# Mutations in a nanobody designed against a Chloroflexota serine acetyltransferase

The target is serine acetyltransferase from Chloroflexota.

Target sequence: MIQVLRKLTRKMELYPLRLLLERSPSKAMIEKDIHRWILMHNRPMSGSSVPEKLAWLMYAMNLEEFRNVLFYRIGTPTKFLDRSLLSLCKTLFPPRGTLLLATSAIGPGLVIMHGFGTFVDAEKVGENCLIFQDVVIGCKNEKNDRPTIGNYVHISVGAKVLGNITIGDHAVIAANSVVTKDMPPNSLAVGIPARIIRNAGNRAEYVASGDIPA

Starting nanobody, numbered sequentially: QVQLVESGGGLVQAGGSLRLSCAVSGRISGIYLVGWFRQAPGKEREFVATIESMVGVTLYADSVKGRFTISRDTAKNMVFLQMNSLKIEDTALYYCAVSEGEISADSGQESRYKYWGQGTQVTVSS

Co-folded model of the target and the binder:
Amino acid sequence: MIQVLRKLTRKMELYPLRLLLERSPSKAMIEKDIHRWILMHNRPMSGSSVPEKLAWLMYAMNLEEFRNVLFYRIGTPTKFLDRSLLSLCKTLFPPRGTLLLATSAIGPGLVIMHGFGTFVDAEKVGENCLIFQDVVIGCKNEKNDRPTIGNYVHISVGAKVLGNITIGDHAVIAANSVVTKDMPPNSLAVGIPARIIRNAGNRAEYVASGDIPA
Amino acid sequence: QVQLVESGGGLVQAGGSLRLSCAVSGRISGIYLVGWFRQAPGKEREFVATIESMVGVTLYADSVKGRFTISRDTAKNMVFLQMNSLKIEDTALYYCAVSEGEISADSGQESRYKYWGQGTQVTVSS
């Protein structure tokens, strides 16, 4: 009886969100996000439905940082019903208050690990990026010097990526590194200030993407 | 609670190849590094290579860059060190080690690594 009531409660709480998602123009992108989040949490759910994957992210893992990405994609709907559903969903599933996604152009498959104190204010973020907690991506000064982040970029805990710089595809930024210079594709940045190590980038992402580094 | 078992060591002629394996067992929560270190007789243990558990980024000592390749089989929880173009100075006891946390500036430092295997001997002859 208690387990049946818990199941019903979860279905009721998810229903406004599922309806909002079905109505969202960002539905296809959100589904790509869901797929990437399942993959990066190493869960064998390839045969599972989108609603099952969503329930896993929202309840079994209870990933507040996923809520931030989800609501970022939904944005600010124009229709009253959708705005009402969004308000209800944010009440049921509060996002992480210390995580801010301020970039207007973020490609599909953004995964945030933990996200405490992470501020993403880039000019653009490519697809399938992985960003940890205590990361700052933003201006070096007040003149709108925002980084451009490529595809499959991994930005580790505590990293700072600052200024009008380009971070190439498959770059990895090591924990607590400060990057203020361009990074070529397939490179690793380490230290304060960061030094760049070529041909040391994200190998798992290459296998998954089918690309082979130069 | 983390156990590491190295295998694949042996005697090989200079210019030859060997593949070391490290079986990692036990529970490691979060991101970690699996690294290889080596100790030649009368010398201090030195860093060889490390690989990060989530996205597989690697770091190599300058002395082995281009000759050694570290890789991982996530399904089997195994880490491998492919050693090519072996030199007499590569003769050492090779250790597998685990460090909790992400790749950082100190990932080549021995003190970073909390769990260690017993080592496997690699002997390169002329």

Every structure and binding outcome described here is computed rather than measured.

## 1. G56I

Binder G56, in CDR2, lies at the edge of target R203 and A204. The predicted effect of G56I on binding is strongly negative. The variant has no reliable pose, perhaps because this position lacks room for a branched side chain or needs glycine's backbone freedom.

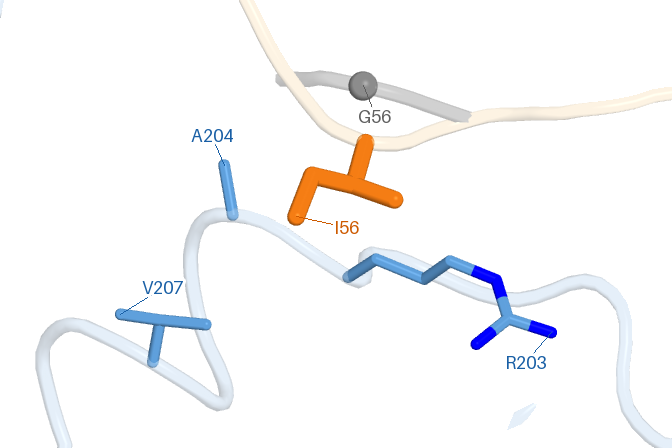
G56I is laid onto the earlier design's pose near target R203, A204 and V207, with the old side chain gray, the new one orange and target residues blue. Only one of the repeated predictions is pictured each time, with dashes for its possible hydrogen bonds; a bond that most other predictions lack is treated as absent in the text.

## 2. S104I

Binder S104, in CDR3, grazes target A174, A175 and V190. Following S104I, the modelled complex is much less stable. No dependable pose emerges. Although these neighbors are nonpolar, isoleucine may be too bulky to sit among them.

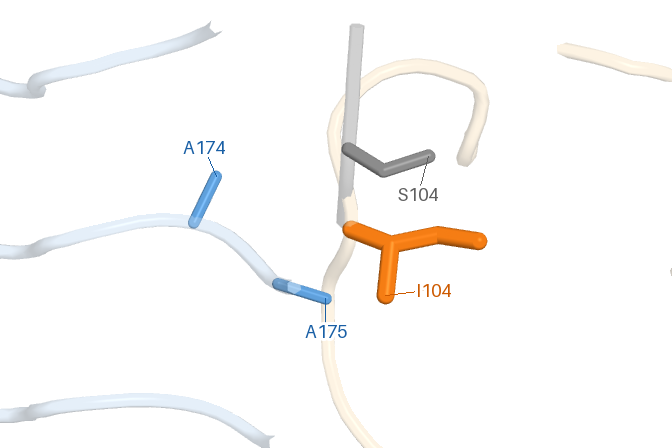
S104I is shown with target A174 and A175.

## 3. I31R/V55E

Binder I31, in CDR1, rests against target F132. Binder V55, in CDR2, contacts target H154 and N202 and forms a backbone hydrogen bond with A204. With I31R/V55E, predicted binding is greatly weakened relative to the best design so far. The binder cannot be placed reliably. Both mutations put long, charged side chains at nonpolar positions, and either could be responsible.

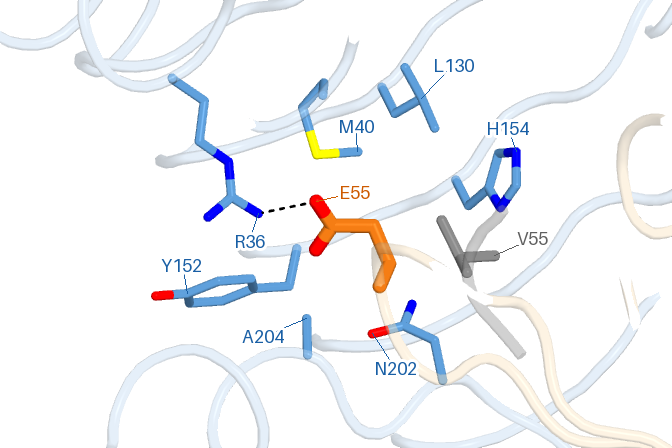
V55E is shown with target residues including H154, N202 and A204.

## 4. V55R/T58I

Binder V55 lies against target H154 and N202, while its CDR2 neighbor T58 only brushes target L188 and A200. V55R/T58I is predicted to disfavor binding. The pose is uncertain. Arginine may be too long for the space valine fills, though T58I could also contribute.

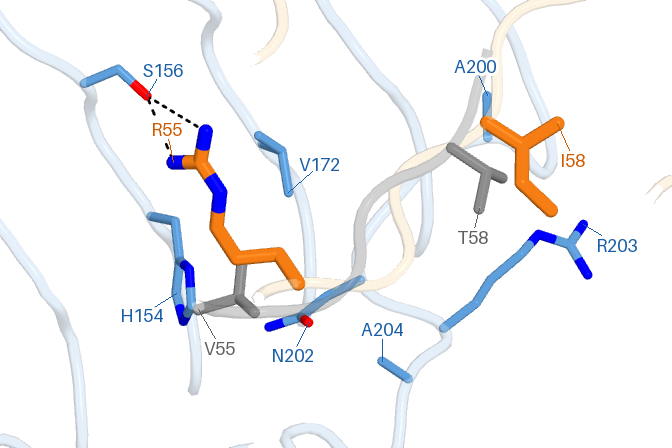
V55R/T58I is shown with target residues including H154, A200 and N202.

## 5. E52N/V57D

In CDR2, binder E52 makes slight contact with target H154, and V57 sits against target V172 and L188. The predicted interaction between the target and the E52N/V57D variant suffers severely. No credible pose is found. Placing a carboxylate against two hydrophobic side chains is a plausible cost, but the effect of E52N cannot be separated from it.

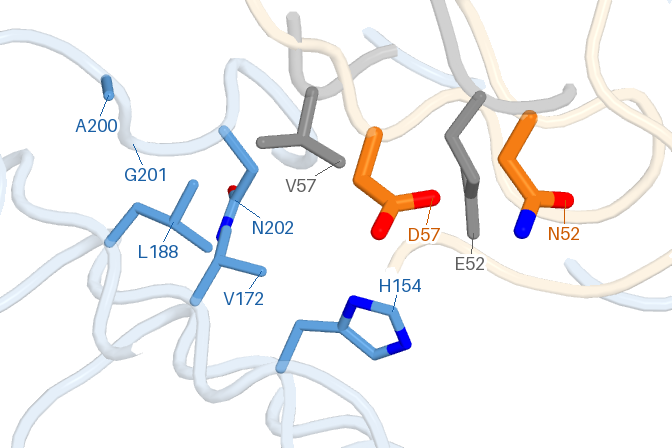
E52N/V57D is shown with target residues including H154, V172 and L188.

## 6. G56W/S104V

Binder G56 skims target R203 and A204, and binder S104 skims A174, A175 and V190. Judged against the best design so far, the G56W/S104V variant's predicted hold is far looser. It has no well-defined pose. Both positions again gain bulk, consistent with the tight fit inferred from variants 1 and 2.

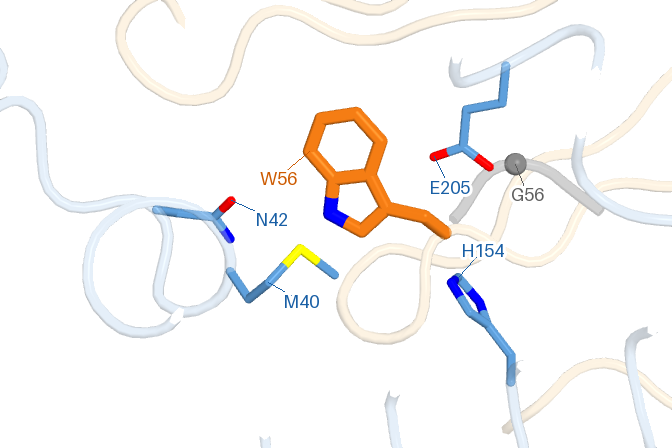
G56W is shown with target M40, N42, H154 and E205.

## 7. I31M/S104E

Binder I31 contacts target F132, and binder S104 borders target A174, A175 and V190. The effect of I31M/S104E on computed binding is strongly negative. The placement is unreliable. Methionine preserves nonpolar character, so a larger, charged residue at 104 is the likelier problem, although neither mutation is tested alone.

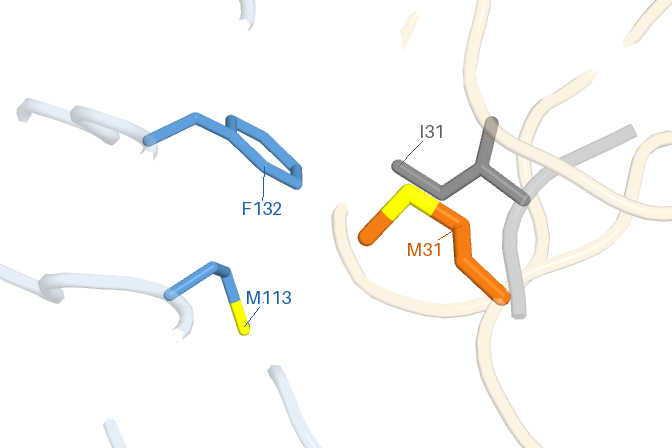
I31M is shown with target M113 and F132.

## 8. E102D

Binder E102, in CDR3, lies against target F132, S156 and V157, hydrogen bonding to S156 and the V157 backbone. Following E102D, the complex is predicted to be more stable, and this variant becomes the best design so far.

D102 keeps the contact and hydrogen bond with target S156 and adds a hydrogen bond to H154, giving up F132 and V157. The shorter side chain probably positions its carboxylate well between the histidine and serine. In this design, binder I103 also reaches target L188, and binder S104 settles against A175.

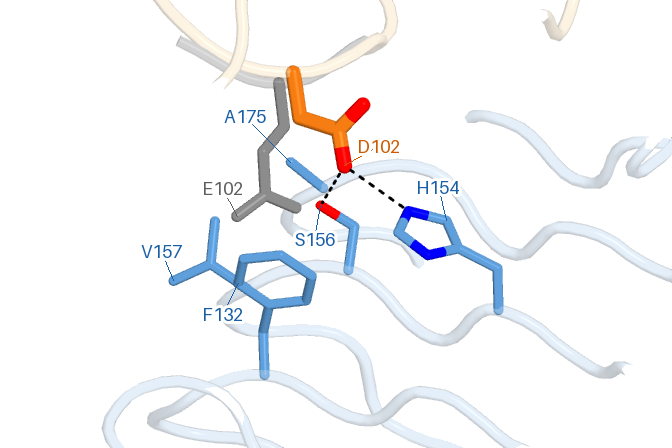
E102D is shown with target F132, H154, S156, V157 and A175.

## 9. D102P/A105G

Binder D102 hydrogen bonds to target H154 and S156, and binder A105, also in CDR3, lightly touches target V190. With D102P/A105G, predicted binding is much weaker than in the E102D design. No trustworthy pose results. Proline cannot make aspartate's side-chain hydrogen bonds, and both mutations may alter the loop's shape.

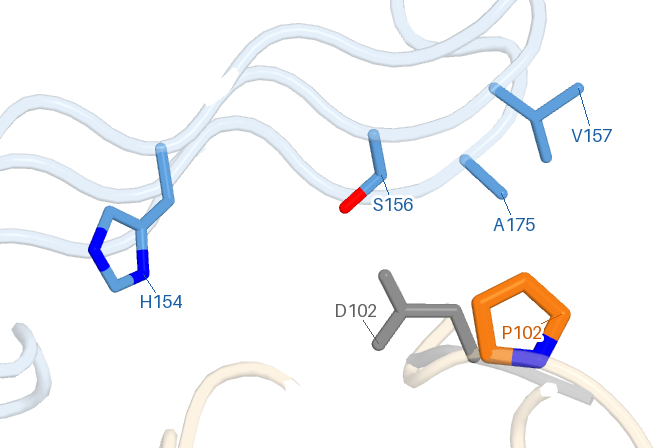
D102P is shown with target H154, S156, V157 and A175.

## 10. D102S/S104Y

Binder D102 bridges target H154 and S156, while binder S104 rests on target A175. D102S/S104Y strongly disfavors binding in the prediction. The pose is unresolved. Serine may be too short to bridge the two partners, and tyrosine may crowd A175.

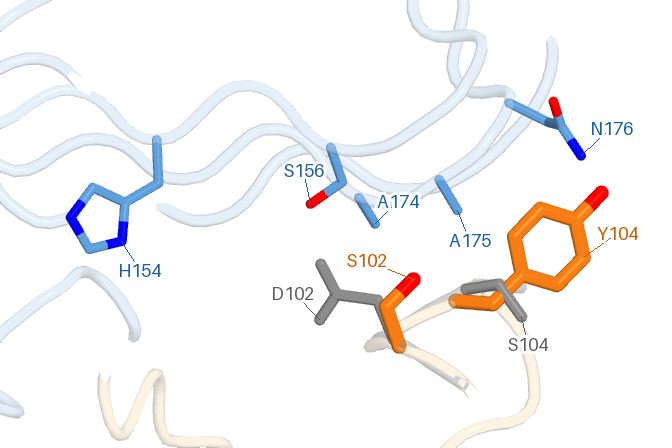
D102S/S104Y is shown with target residues including H154, S156 and A175.

## 11. V57I

Binder V57 nestles against target V172 and L188. The modelled interaction with the V57I variant suffers. I57 retains target V172 and reaches H154 and N202, but neither it nor binder I103 now contacts L188. The extra carbon may disturb a close fit, suggesting that hydrophobicity alone is not enough here.

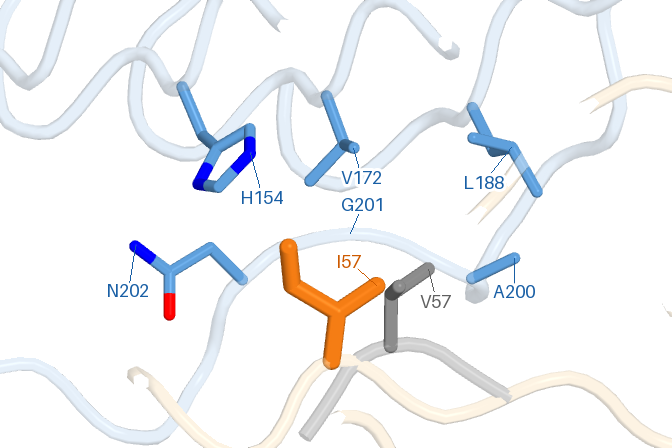
V57I is shown with target residues including H154, V172, L188 and N202.

## 12. D102L/S104A

Binder D102 forms hydrogen bonds with target H154 and S156, and binder S104 contacts target A175. Against the best design so far, the D102L/S104A variant's expected hold is far looser. No convincing pose is obtained. Leucine resembles aspartate in shape but lacks its hydrogen-bonding groups, which may explain the loss. Alanine adds no bulk, but removing the serine hydroxyl could also matter.

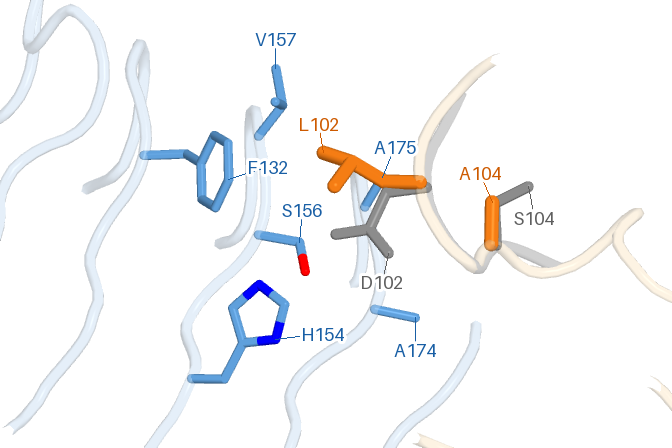
D102L/S104A is shown with target residues including H154, S156 and A175.

## 13. I31W/I103L

Binder I31 now only grazes target F132. Binder I103, in CDR3, contacts target A174 and L188 and makes a backbone hydrogen bond with A175. The predicted effect of I31W/I103L is strongly negative. The binder has no settled position. Tryptophan may be too large beside F132, or leucine's different branching may disturb the backbone pairing.

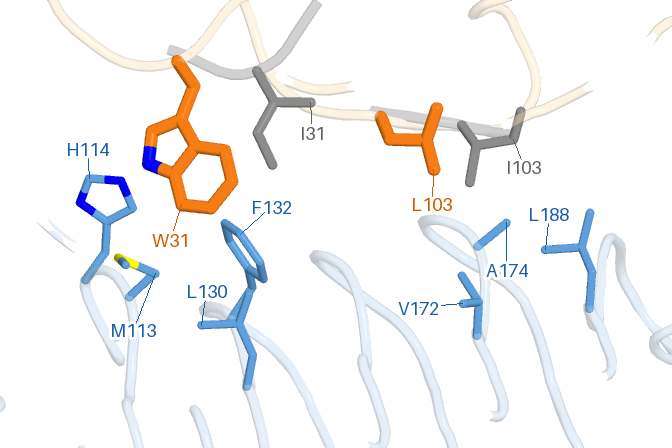
I31W/I103L is shown with target residues including F132, A174 and L188.

## 14. V57D/D102N

Binder V57 covers target V172 and L188, and binder D102 links target H154 and S156. Following V57D/D102N, the computed complex is less stable.

The binder adopts a different pose. D57 contacts target P25, S26 and A28 and hydrogen bonds to the backbone of A28 and M29. N102 hydrogen bonds to target Y72 and the target's I106 backbone, and pairs backbone to backbone with target S104. As in variant 5, aspartate at 57 may be incompatible with the original hydrophobic patch, though D102N could share the blame.

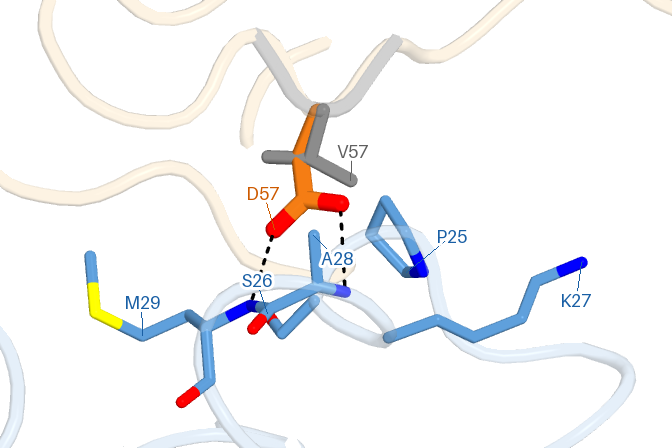
V57D is shown near target P25, S26, K27, A28 and M29, with the old binder laid onto the new pose.

## 15. V55Y

Binder V55 contacts target H154 and N202, and its backbone now hydrogen bonds to that of target R203. With V55Y, predicted binding falls far below that of the best design so far. No reliable pose remains. Together with the earlier glutamate and arginine variants, this suggests limited room at 55.

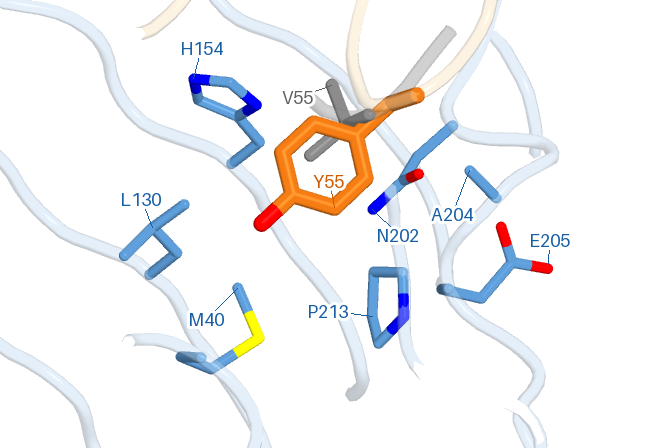
V55Y is shown with target residues including H154, N202 and A204.

## 16. V55D/D102Q

Binder V55 sits against target H154, N202 and the R203 backbone, and binder D102 bonds to target H154 and S156. V55D/D102Q is predicted to favor binding, and both mutations are carried forward.

The pose shifts. D55 keeps the contacts with target H154 and N202 and hydrogen bonds to H154, but the R203 bond is lost. Q102 contacts target F132 and S156 and hydrogen bonds to S156 and the V157 backbone, much as E102 did. The pair may divide the work, with 55 engaging the histidine while the longer residue at 102 reaches V157, but neither can be credited alone. Binder V57 gains target G201, while both V57 and I103 lose L188, so that loss is not always decisive.

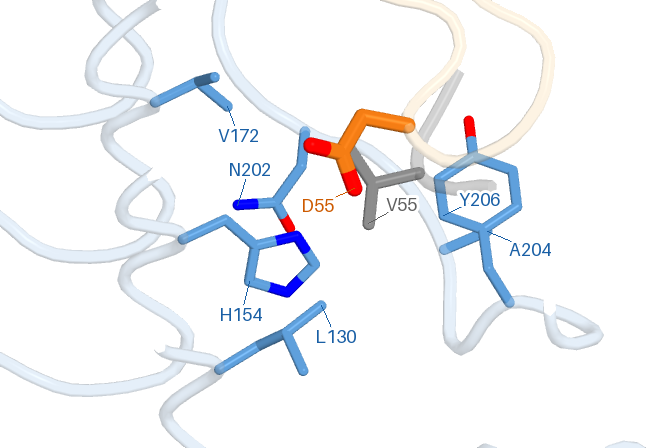
V55D is shown with target residues including H154, N202 and A204.

## 17. D55S/T58K

Binder D55 hydrogen bonds to target H154 and contacts N202, while binder T58 brushes target L188. The predicted interaction with the D55S/T58K variant benefits, and both mutations are kept.

The pose shifts again. S55 contacts only target H154, without the hydrogen bond, and K58 remains marginal to L188. Binder V57 regains target L188, while binder M54 loses F132. A small residue at 55 may let CDR2 settle, but the contacts do not clearly explain the gain or assign it to either mutation.

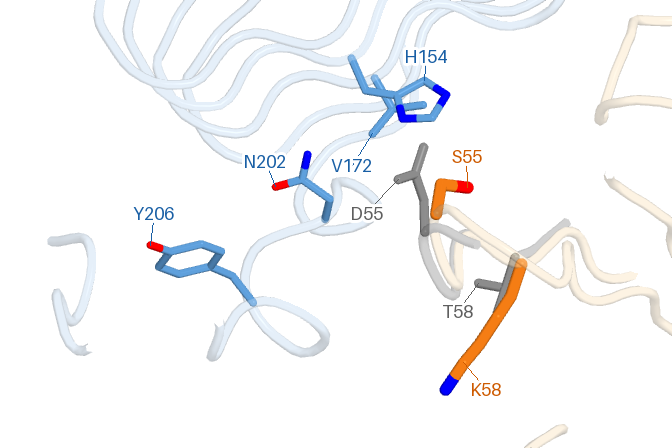
D55S/T58K is shown with target H154, V172, N202 and Y206.

## What the predictions favor

The best design overall is V55S/T58K/E102Q. It has a confidently modelled interface and is predicted to bind far better than the starting nanobody.

Final sequence: QVQLVESGGGLVQAGGSLRLSCAVSGRISGIYLVGWFRQAPGKEREFVATIESMSGVKLYADSVKGRFTISRDTAKNMVFLQMNSLKIEDTALYYCAVSEGQISADSGQESRYKYWGQGTQVTVSS

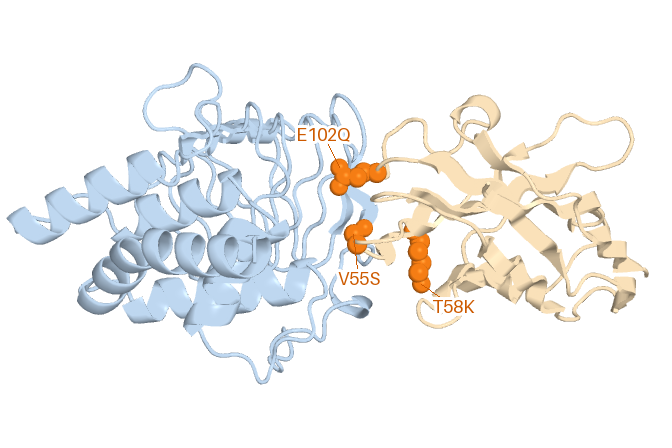
The final complex is shown with the target pale blue, the binder pale orange and the side chains that differ from the start as orange spheres.

The predictions favor a polar anchor in CDR3 surrounded by closely fitted nonpolar contacts. Binder position 102 suits glutamine, aspartate or glutamate, each of which hydrogen bonds to target S156 and to either H154 or the V157 backbone. Beside it, binder I103 lies on target A174 and pairs with the A175 backbone, and binder S104 rests against A175.

In CDR2, the target appears to prefer a compact residue at 55, such as serine or aspartate against its H154, along with glycine at 56 and valine at 57 against its V172, L188 and G201. Binder I31, M54 and L59 supply hydrophobic contacts with target F132, L130 and L188, respectively. Position 58 is peripheral and accepts lysine.

The predictions argue against bulk at binder positions 55, 56 and 104, and against enlarging V57. Aspartate at 57, a nonpolar residue at 102, and replacement of I31 or I103 also appear unfavorable, although that evidence comes only from paired mutations.